Minibinder variants against a MaoC-like protein

An arginine on a loop, next to a hydrophobic patch of strand, is the most distinctive residue of this site on a putative MaoC-like protein from Roseobacteraceae. The site extends from there to a helical surface that mixes charged and nonpolar side chains. The binder has 84 residues and meets it with two helices. All structures and binding effects here are computed, and none is measured.

Target sequence: MNLSPGRYGYHDLASGDCLVTGARVISAELIDDFARVSGDTYEIHMSDAAAQAKGFERRVAHGLLVLAVIDGLKNNAPARFDALASLGWTWRFVAPVLVGDTISARFVIREKRLTANGKRGITKITAQAMNQHGAIVQEGENGLIFDL

Starting binder: SATPEELAAEREEFEVFLRVAEEERESAEEQLENLQALLAEAEASGGPPSEIELIRQMIANTEQQIREKRQAEALLREMIAENS

Folding the sequences together gives this model.
């Protein structure tokens, strides 16, 4: 179920609950700025012609730029997981993101359990970043630790 | 109720999470140093305001990541001790 605005503790969450973000356009200026800052000026990021020579419709955004955008969208989402700590993300870049694409994300509670001593809760969470066509472009996994 | 073996297995799981958090914090600290150097260079050379602002945002984000990893490490150490 998509979560309404608010803060969600361990007992407020169920498997299948979903934090949904807003959206952001991956502009040419954003790609240019990231290329300069990161030093990654590989040709498919910088030129439509170079990207097209490699089989892409337009310039390709850096995977790490898209990931940073997803993190910002999560932090500004109207729903928030009221966790004590994050166990760490793993990420996979699934499909290219092109200049002008609009990115949004969903964060889904997959599993929840109490710790063995019963003092804390742990959730497993997956993330899906999607473009304007609903295609998944990045996927991630994390665990969150909650107070009870 | 949890058996001694279940508590020990969970403690080992938390120890793995702790090691990962420590490694990620150290990586973020290294990234922070690199970003701070990049900011100093951009400011000294009069780089575009949009690039300087992006670098500052990345520094702030990295500082927050470091704080979050430290918090996770502290909690995990507490949880490991509780399972002893």
């Amino acid at each position: 179920m998509n979560l309404s605005p608010g803060r969600y503790g361990y007992h407020d969450l169920a498997s299948g609950d979903c934090l949904v973000t807003g959206a952001r356009v991956i502009s040419a200026e954003l790609i240019d700025d990231f290329a300069r800052v990161s030093g990654d000026t590989y040709e498919i990021h910088m030129s439509d012609a170079a990207a097209q020579a490699k089989g892409f419709e337009r310039r390709v955004a850096h995977g790490l730029l898209v990931l940073a955008v997803i993190d910002g969208l999560k932090n500004n989402a109207p729903a928030r997981f009221d966790a004590l700590a994050s166990l760490g993300w793993t990420w996979r870049f699934v499909a290219p993101v092109l200049v002008g694409d609009t990115i949004s994300a969903r964060f889904v509670i997959r599993e929840k359990r109490l710790t063995a001593n019963g003092k804390r809760g742990i959730t497993k969470i997956t993330a899906q970043a999607m473009n304007q066509h609903g295609a998944i472009v990045q996927e991630g996994e994390n665990g969150l630790i909650f107070d009870l | 109720s949890a058996t001694p073996e279940e508590l020990a297995a969970e403690r080992e799981e938390f120890e793995v999470f702790l090691r990962v958090a420590e490694e990620e914090r150290e990586s973020a600290e290294e990234q922070l140093e690199n970003l701070q150097a990049l900011l100093a260079e951009a400011e000294a050379s009069g780089g575009p305001p949009s690039e300087i602002e992006l670098i500052r945002q990345m520094i702030a984000n990295t500082e927050q990541q470091i704080r979050e990893k430290r918090q996770a490490e502290a909690l995990l150490r507490e949880m490991i001790a509780e399972n002893s």

In the starting model, binder helix 1 runs past target R113, A116, I122 and L87. Helix 2 begins at target D33, R36 and V37 and ends near target I145 and the loop arginine, R120. Replacements are always in the binder, and each variant is built on and compared with the running best, initially the starting design.

Variant 1. L54Y+L76R is expected to reduce affinity sharply, and is dropped. Both leucines lie in helix 2, L54 against target D33 and V37, and L76 against target L87. The variant cannot be placed reliably on the target, so its contacts are unknown. A bulky ring at the first spot or a charge at the second could be responsible.

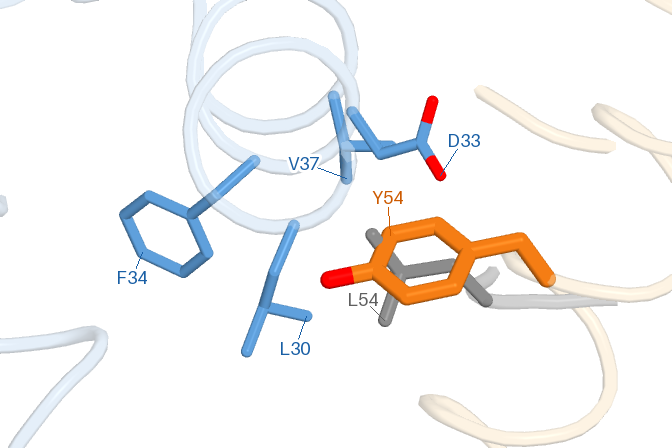
L54Y, laid onto the earlier design's pose, is shown with target L30, D33, F34 and V37, with the old side chain gray, the new one orange and target residues blue. Here and below, any dashes link polar atoms that lie close in one sampled model; the text goes by what most predictions agree on, which may be fewer bonds.

Variant 2. With L76I+E82W, predicted affinity falls, and the starting design stays. Binder I76 keeps the contact with target L87. At the end of helix 2, E82 has a hydrogen bond to target N117 and a salt bridge to R120, whereas W82 only lies against N117, K119 and R120. Losing the charge pair is the likelier cost, though it is not isolated.

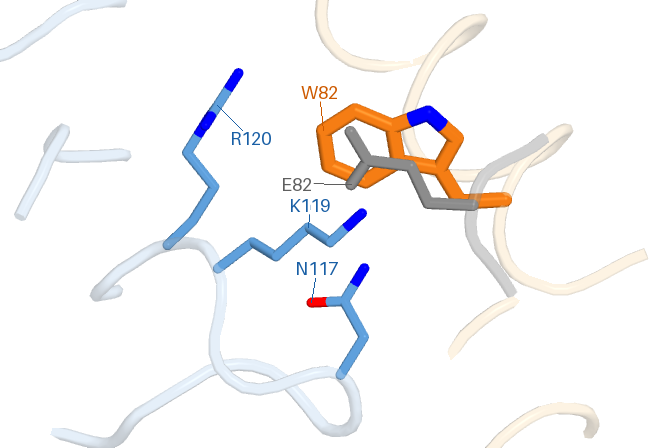
E82W is shown with target N117, K119 and R120.

Variant 3. E10M+E82W brings a large expected loss of affinity and is set aside. E10, in helix 1, normally pairs with target R113, rests against T115 and A116, and hydrogen-bonds to the A116 backbone. No dependable binding mode emerges for the variant. Since W82 still allows one in variant 2, suspicion falls on the methionine, which cannot supply those polar bonds.

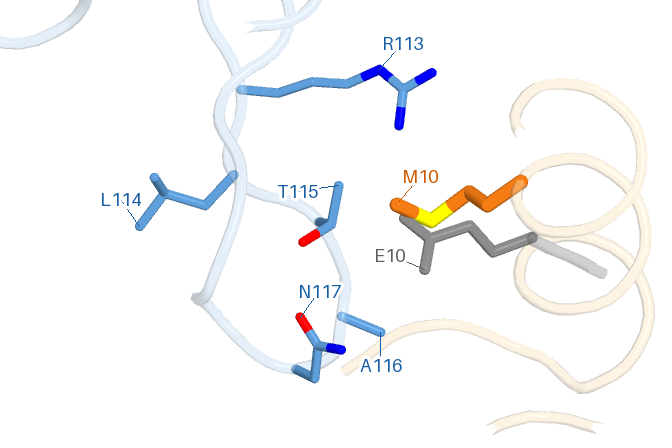
E10M is shown with the target stretch from R113 to N117.

Variant 4. F17Y+L75V is expected to enhance affinity and becomes the running best. In helix 1, Y17 meets target L87 as the phenylalanine does. In helix 2, L75 touches target L84, R120 and I145, while the shorter V75 touches A85 and I145. Binder L76 now reaches I145 too. The smaller residue may let the helix settle onto this patch, but the tyrosine could also contribute.

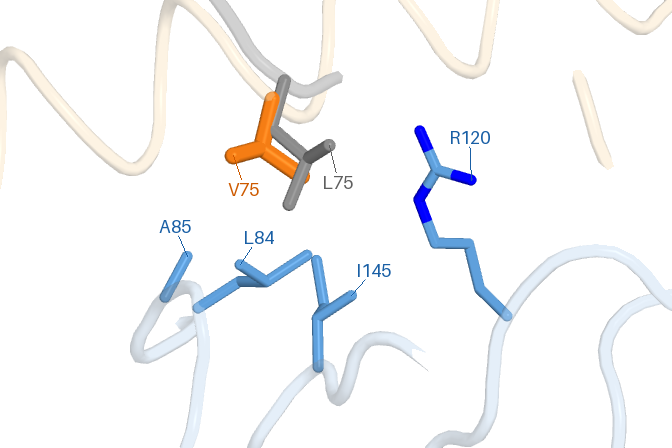
L75V is shown with target L84, A85, R120 and I145.

Variant 5. E51A leaves predicted affinity about the same and is not kept. Near the start of helix 2, the alanine still touches target R36 but gives up the glutamate's salt bridge to it. That bridge appears to add little, perhaps because water competes well for charges at the edge of an interface.

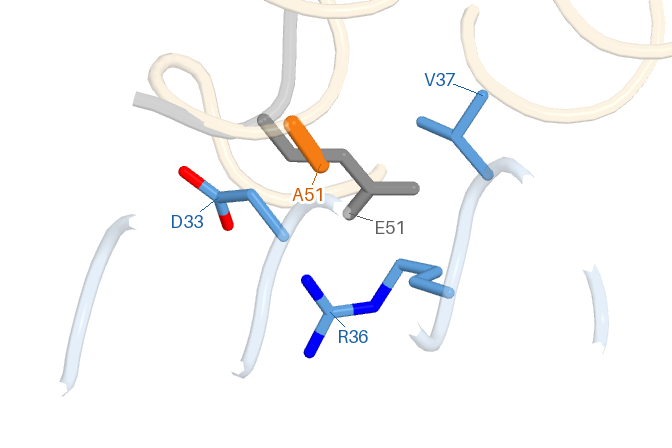
E51A is shown with target D33, R36 and V37.

Variant 6. Affinity is expected to rise with Q57E+N61Q, the new running best. Neither original helix 2 residue holds a lasting contact with the target. E57 now forms a salt bridge with target R24, and Q61, a methylene longer than asparagine, hydrogen-bonds to the backbone of target A68. Binder M58 also gains target F34. The benefit belongs to the pair, as neither is tested alone.

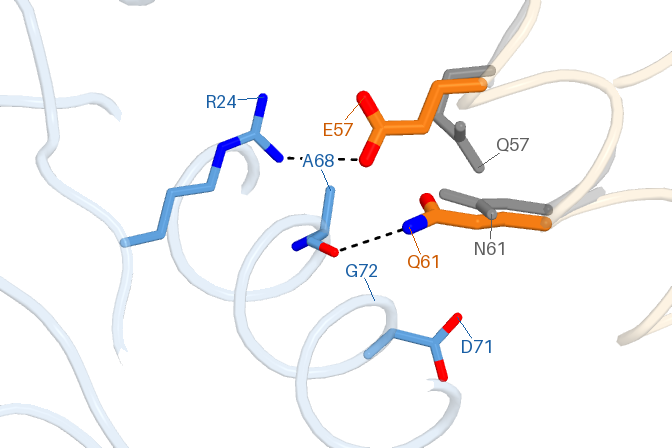
Q57E and N61Q are shown with target R24, A68, D71 and G72.

Variant 7. L7S+E10Y is expected to reduce affinity greatly, and is discarded. In the running best, binder L7 leans on target A116, a contact that serine loses. Y10 still touches A116 but lacks the glutamate's bridge to R113 and its backbone hydrogen bond. Binder V75 picks up target L84, to no apparent avail. With variant 3, this suggests that position 10 needs its carboxylate.

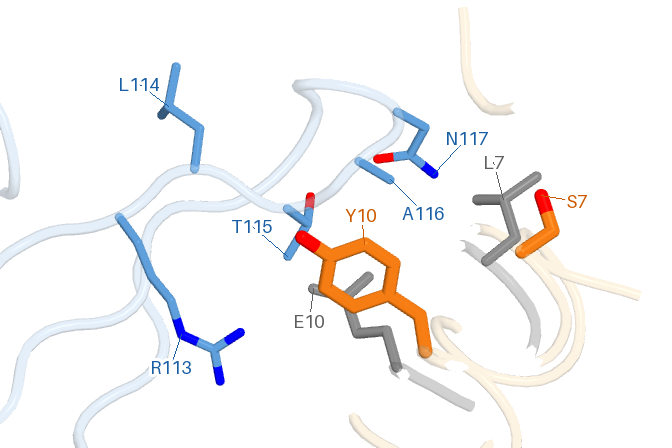
L7S and E10Y are shown with the target stretch from R113 to N117.

Variant 8. I55V makes no appreciable difference to predicted affinity, so I55 stays. Both side chains reach target V37 from helix 2. Each is branched and nonpolar, and the extra carbon of isoleucine seems unnecessary for the contact.

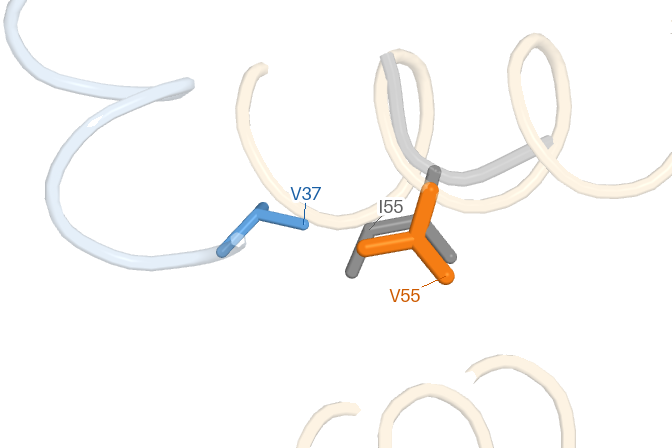
I55V is shown with target V37.

Variant 9. For I55M+E57I the expectation is reduced affinity, and neither replacement is retained. M55 keeps the contact with target V37, but I57 cannot pair with target R24 and finds no other partner. Binder L54 gains target V37, while binder S50 loses target E29. The missing salt bridge is a plausible cause, although methionine may also fit less well.

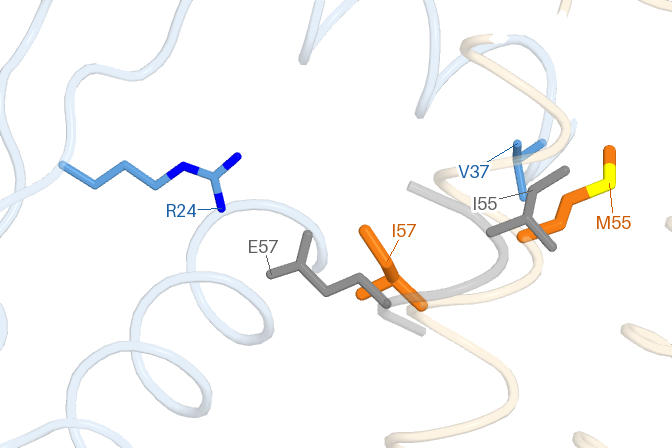
I55M and E57I are shown with target R24 and V37.

Variant 10. Predicted affinity holds roughly level with E78A, which is not adopted. The helix 2 glutamate forms a salt bridge with target R120, and alanine makes no lasting contact. Binder E82 also pairs with that arginine, which may explain why E78 can be spared.

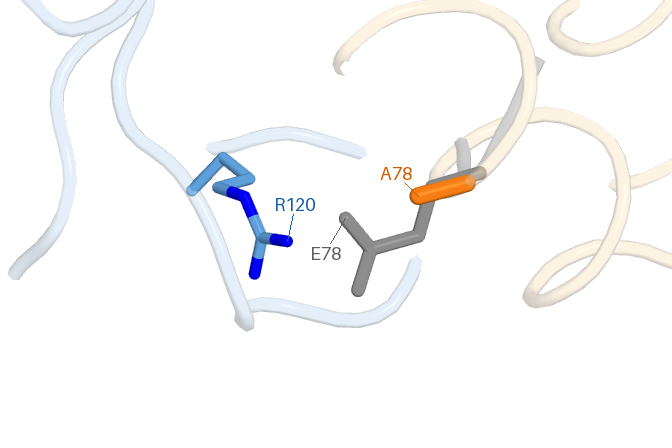
E78A is shown with target R120.

Variant 11. Y17W+A72K is expected to reduce affinity steeply and goes no further. W17 keeps target L87 and adds I122. In helix 2, A72 only grazes target A85 and S86, whereas K72 lies against A85 and L87 and hydrogen-bonds to the L87 backbone. Binder V75 gains target L84, but binder L7 and F14 lose target A116 and I122, respectively. The larger side chains may push helix 1 out of position.

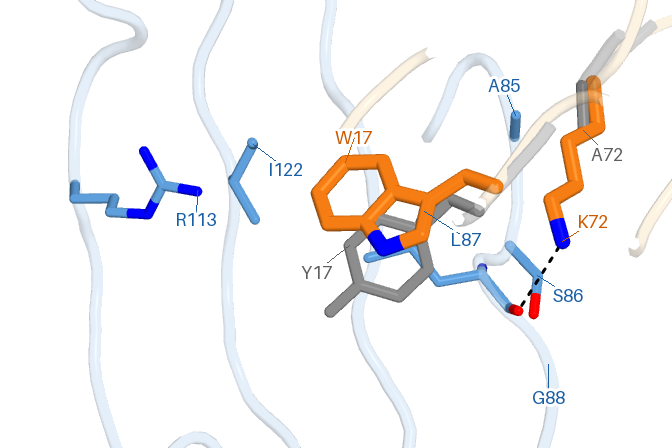
Y17W and A72K are shown with target A85, S86, L87 and I122.

Variant 12. A large drop in affinity is predicted for M79Q+E82S, leaving the running best unchanged. Binder M79 lies across target R120 and I145, while Q79 merely brushes T115, N117 and R120. S82 gives up the R120 salt bridge for faint contact with target N117 and K119. The end of helix 2 thus loses nonpolar packing and a charge pair together, and their shares cannot be separated.

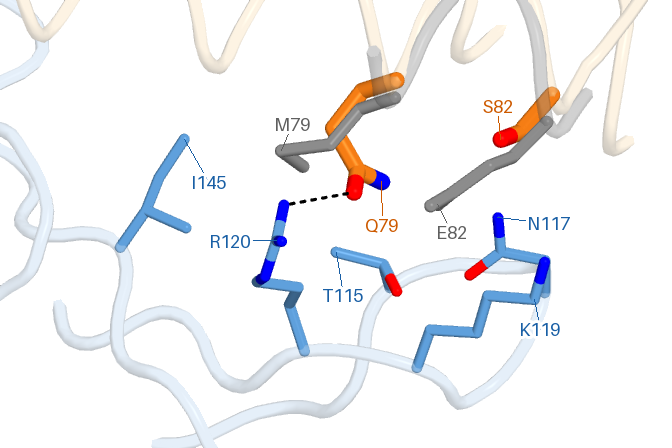
M79Q and E82S are shown with target T115, N117, K119, R120 and I145.

Variant 13. L54M+K69R is expected to leave affinity much as it is, and is not carried forward. M54 keeps the leucine's current contacts with target L30, D33 and F34 and adds V37. Further along helix 2, K69 skims target G88, whereas R69 hydrogen-bonds to the backbone of target S86. Binder E57 loses its bridge to target R24, and binder M58 loses target F34, so gains and losses may cancel.

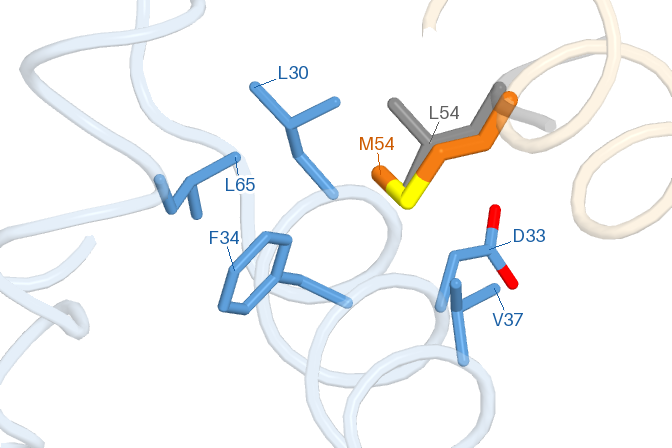
L54M is shown with target L30, D33, F34, V37 and L65.

Variant 14. E57R+E82N is rejected, with a severe expected reduction in affinity. R57 puts a positive charge near target R24, turning attraction into likely repulsion. N82 hydrogen-bonds through its backbone to target N117 but loses the R120 bridge. Binder L54 gains target V37, and binder L7 loses target A116. Both arginines lose an acidic partner at once, which probably accounts for the result.

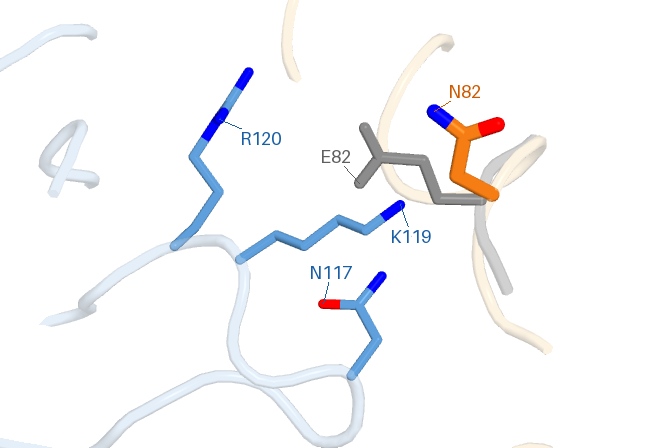
E82N is shown with target N117, K119 and R120.

Variant 15. V20K is expected to enhance affinity, and it becomes the running best. The helix 1 valine has no lasting target contact, while the longer lysine reaches target G88. Glycine leaves the loop backbone open, and the lysine's methylene chain may cover it. No salt bridge appears, so added reach is the simpler explanation.

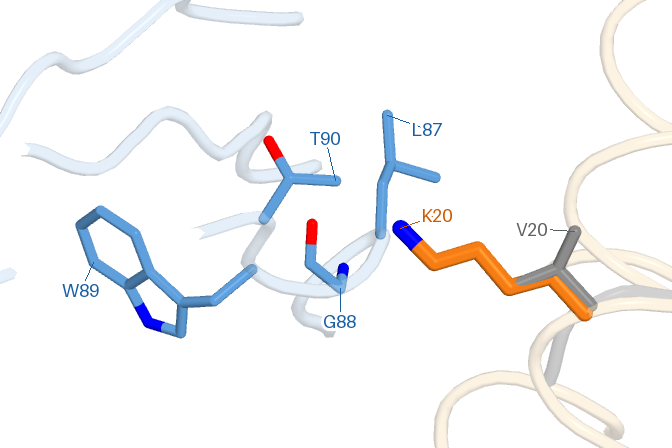
V20K is shown with target L87, G88, W89 and T90.

Variant 16. F14V lowers expected affinity, so the phenylalanine remains. Its ring extends from helix 1 to target I122, which valine fails to reach. Binder L76 also loses target I145. This single replacement suggests that the bulk of F14 supplies nonpolar contact and helps position the neighboring helix.

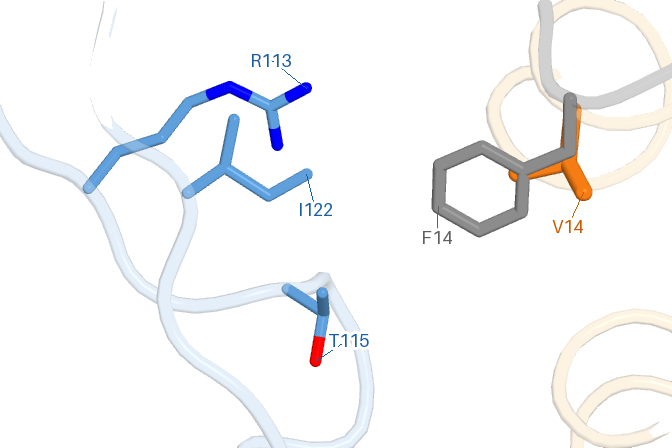
F14V is shown with target R113, T115 and I122.

Variant 17. With L38A, predicted affinity is essentially unchanged, and the leucine is kept. Alanine loses the contact from helix 1 to target V37. Binder I55 and M58 also cover that valine, which may make L38 redundant.

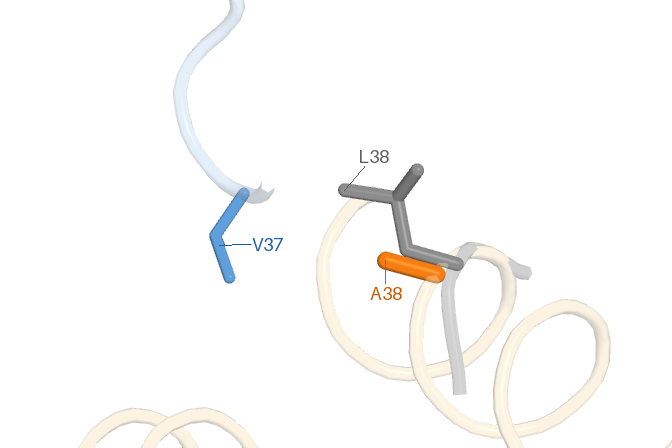
L38A is shown with target V37.

Variant 18. A42L has little expected effect on affinity and is left out. Neither side chain at this helix 1 position engages the target. Elsewhere, binder E51 gains target D33 and binder S50 loses target E29. Extra nonpolar bulk seems to offer nothing this far from the target.

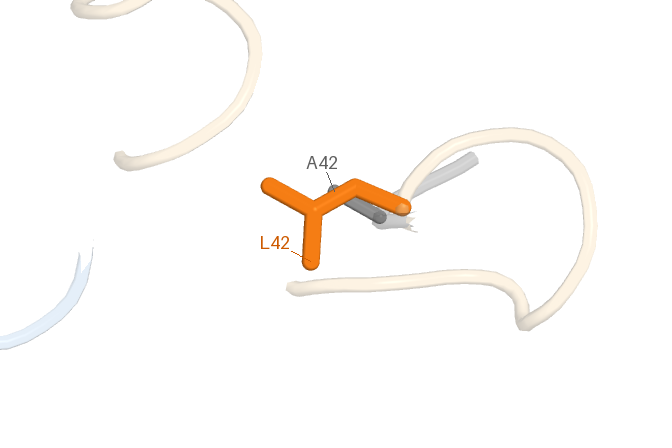
A42L is shown with no target residue close enough to be drawn.

The best design overall is variant 15, carrying F17Y+V20K+Q57E+N61Q+L75V. Its interface is modelled with confidence, and its predicted affinity is far higher than that of the starting design.

Final binder: SATPEELAAEREEFEVYLRKAEEERESAEEQLENLQALLAEAEASGGPPSEIELIREMIAQTEQQIREKRQAEAVLREMIAENS

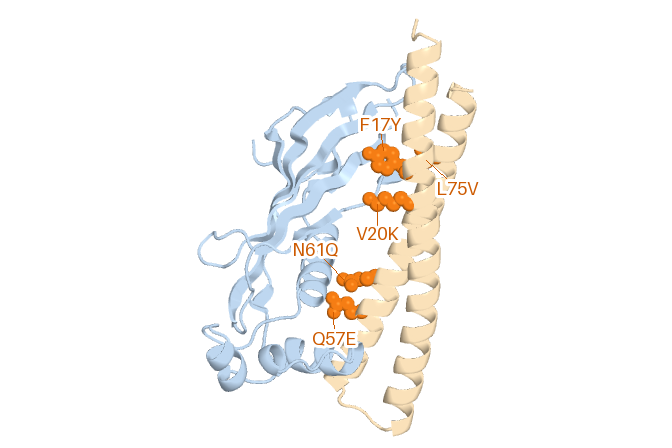
The final complex is shown with the target pale blue, the binder pale orange and the side chains that differ from the start as orange spheres.

The predictions favor acidic residues facing the target's arginines: binder E10 at R113, E57 at R24 and E82 at R120. Every variant replacing one of these is expected to bind less well, though each also carries a second replacement. Salt bridges are not equally valuable, since binder E51 and E78 can each become alanine with little predicted effect.

On the nonpolar surfaces, the predictions favor a large ring at binder position 14 against target I122, and a long side chain such as lysine at 20 to reach target G88. Less directly, they favor valine at 75 together with tyrosine at 17, nonpolar L76 and M79 around target I145, and glutamine at 61, alongside E57, to reach the target backbone. Around target V37 there is latitude, with valine tolerated at binder position 55 and alanine at 38.

The models argue against shrinking binder F14, removing the charge at 10 or 82, and placing a positive charge opposite target R24. They also disfavor tyrosine at 54 with arginine at 76, polar residues at both 79 and 82, and enlarging 17 and 72 together, where new contacts come at the expense of existing ones.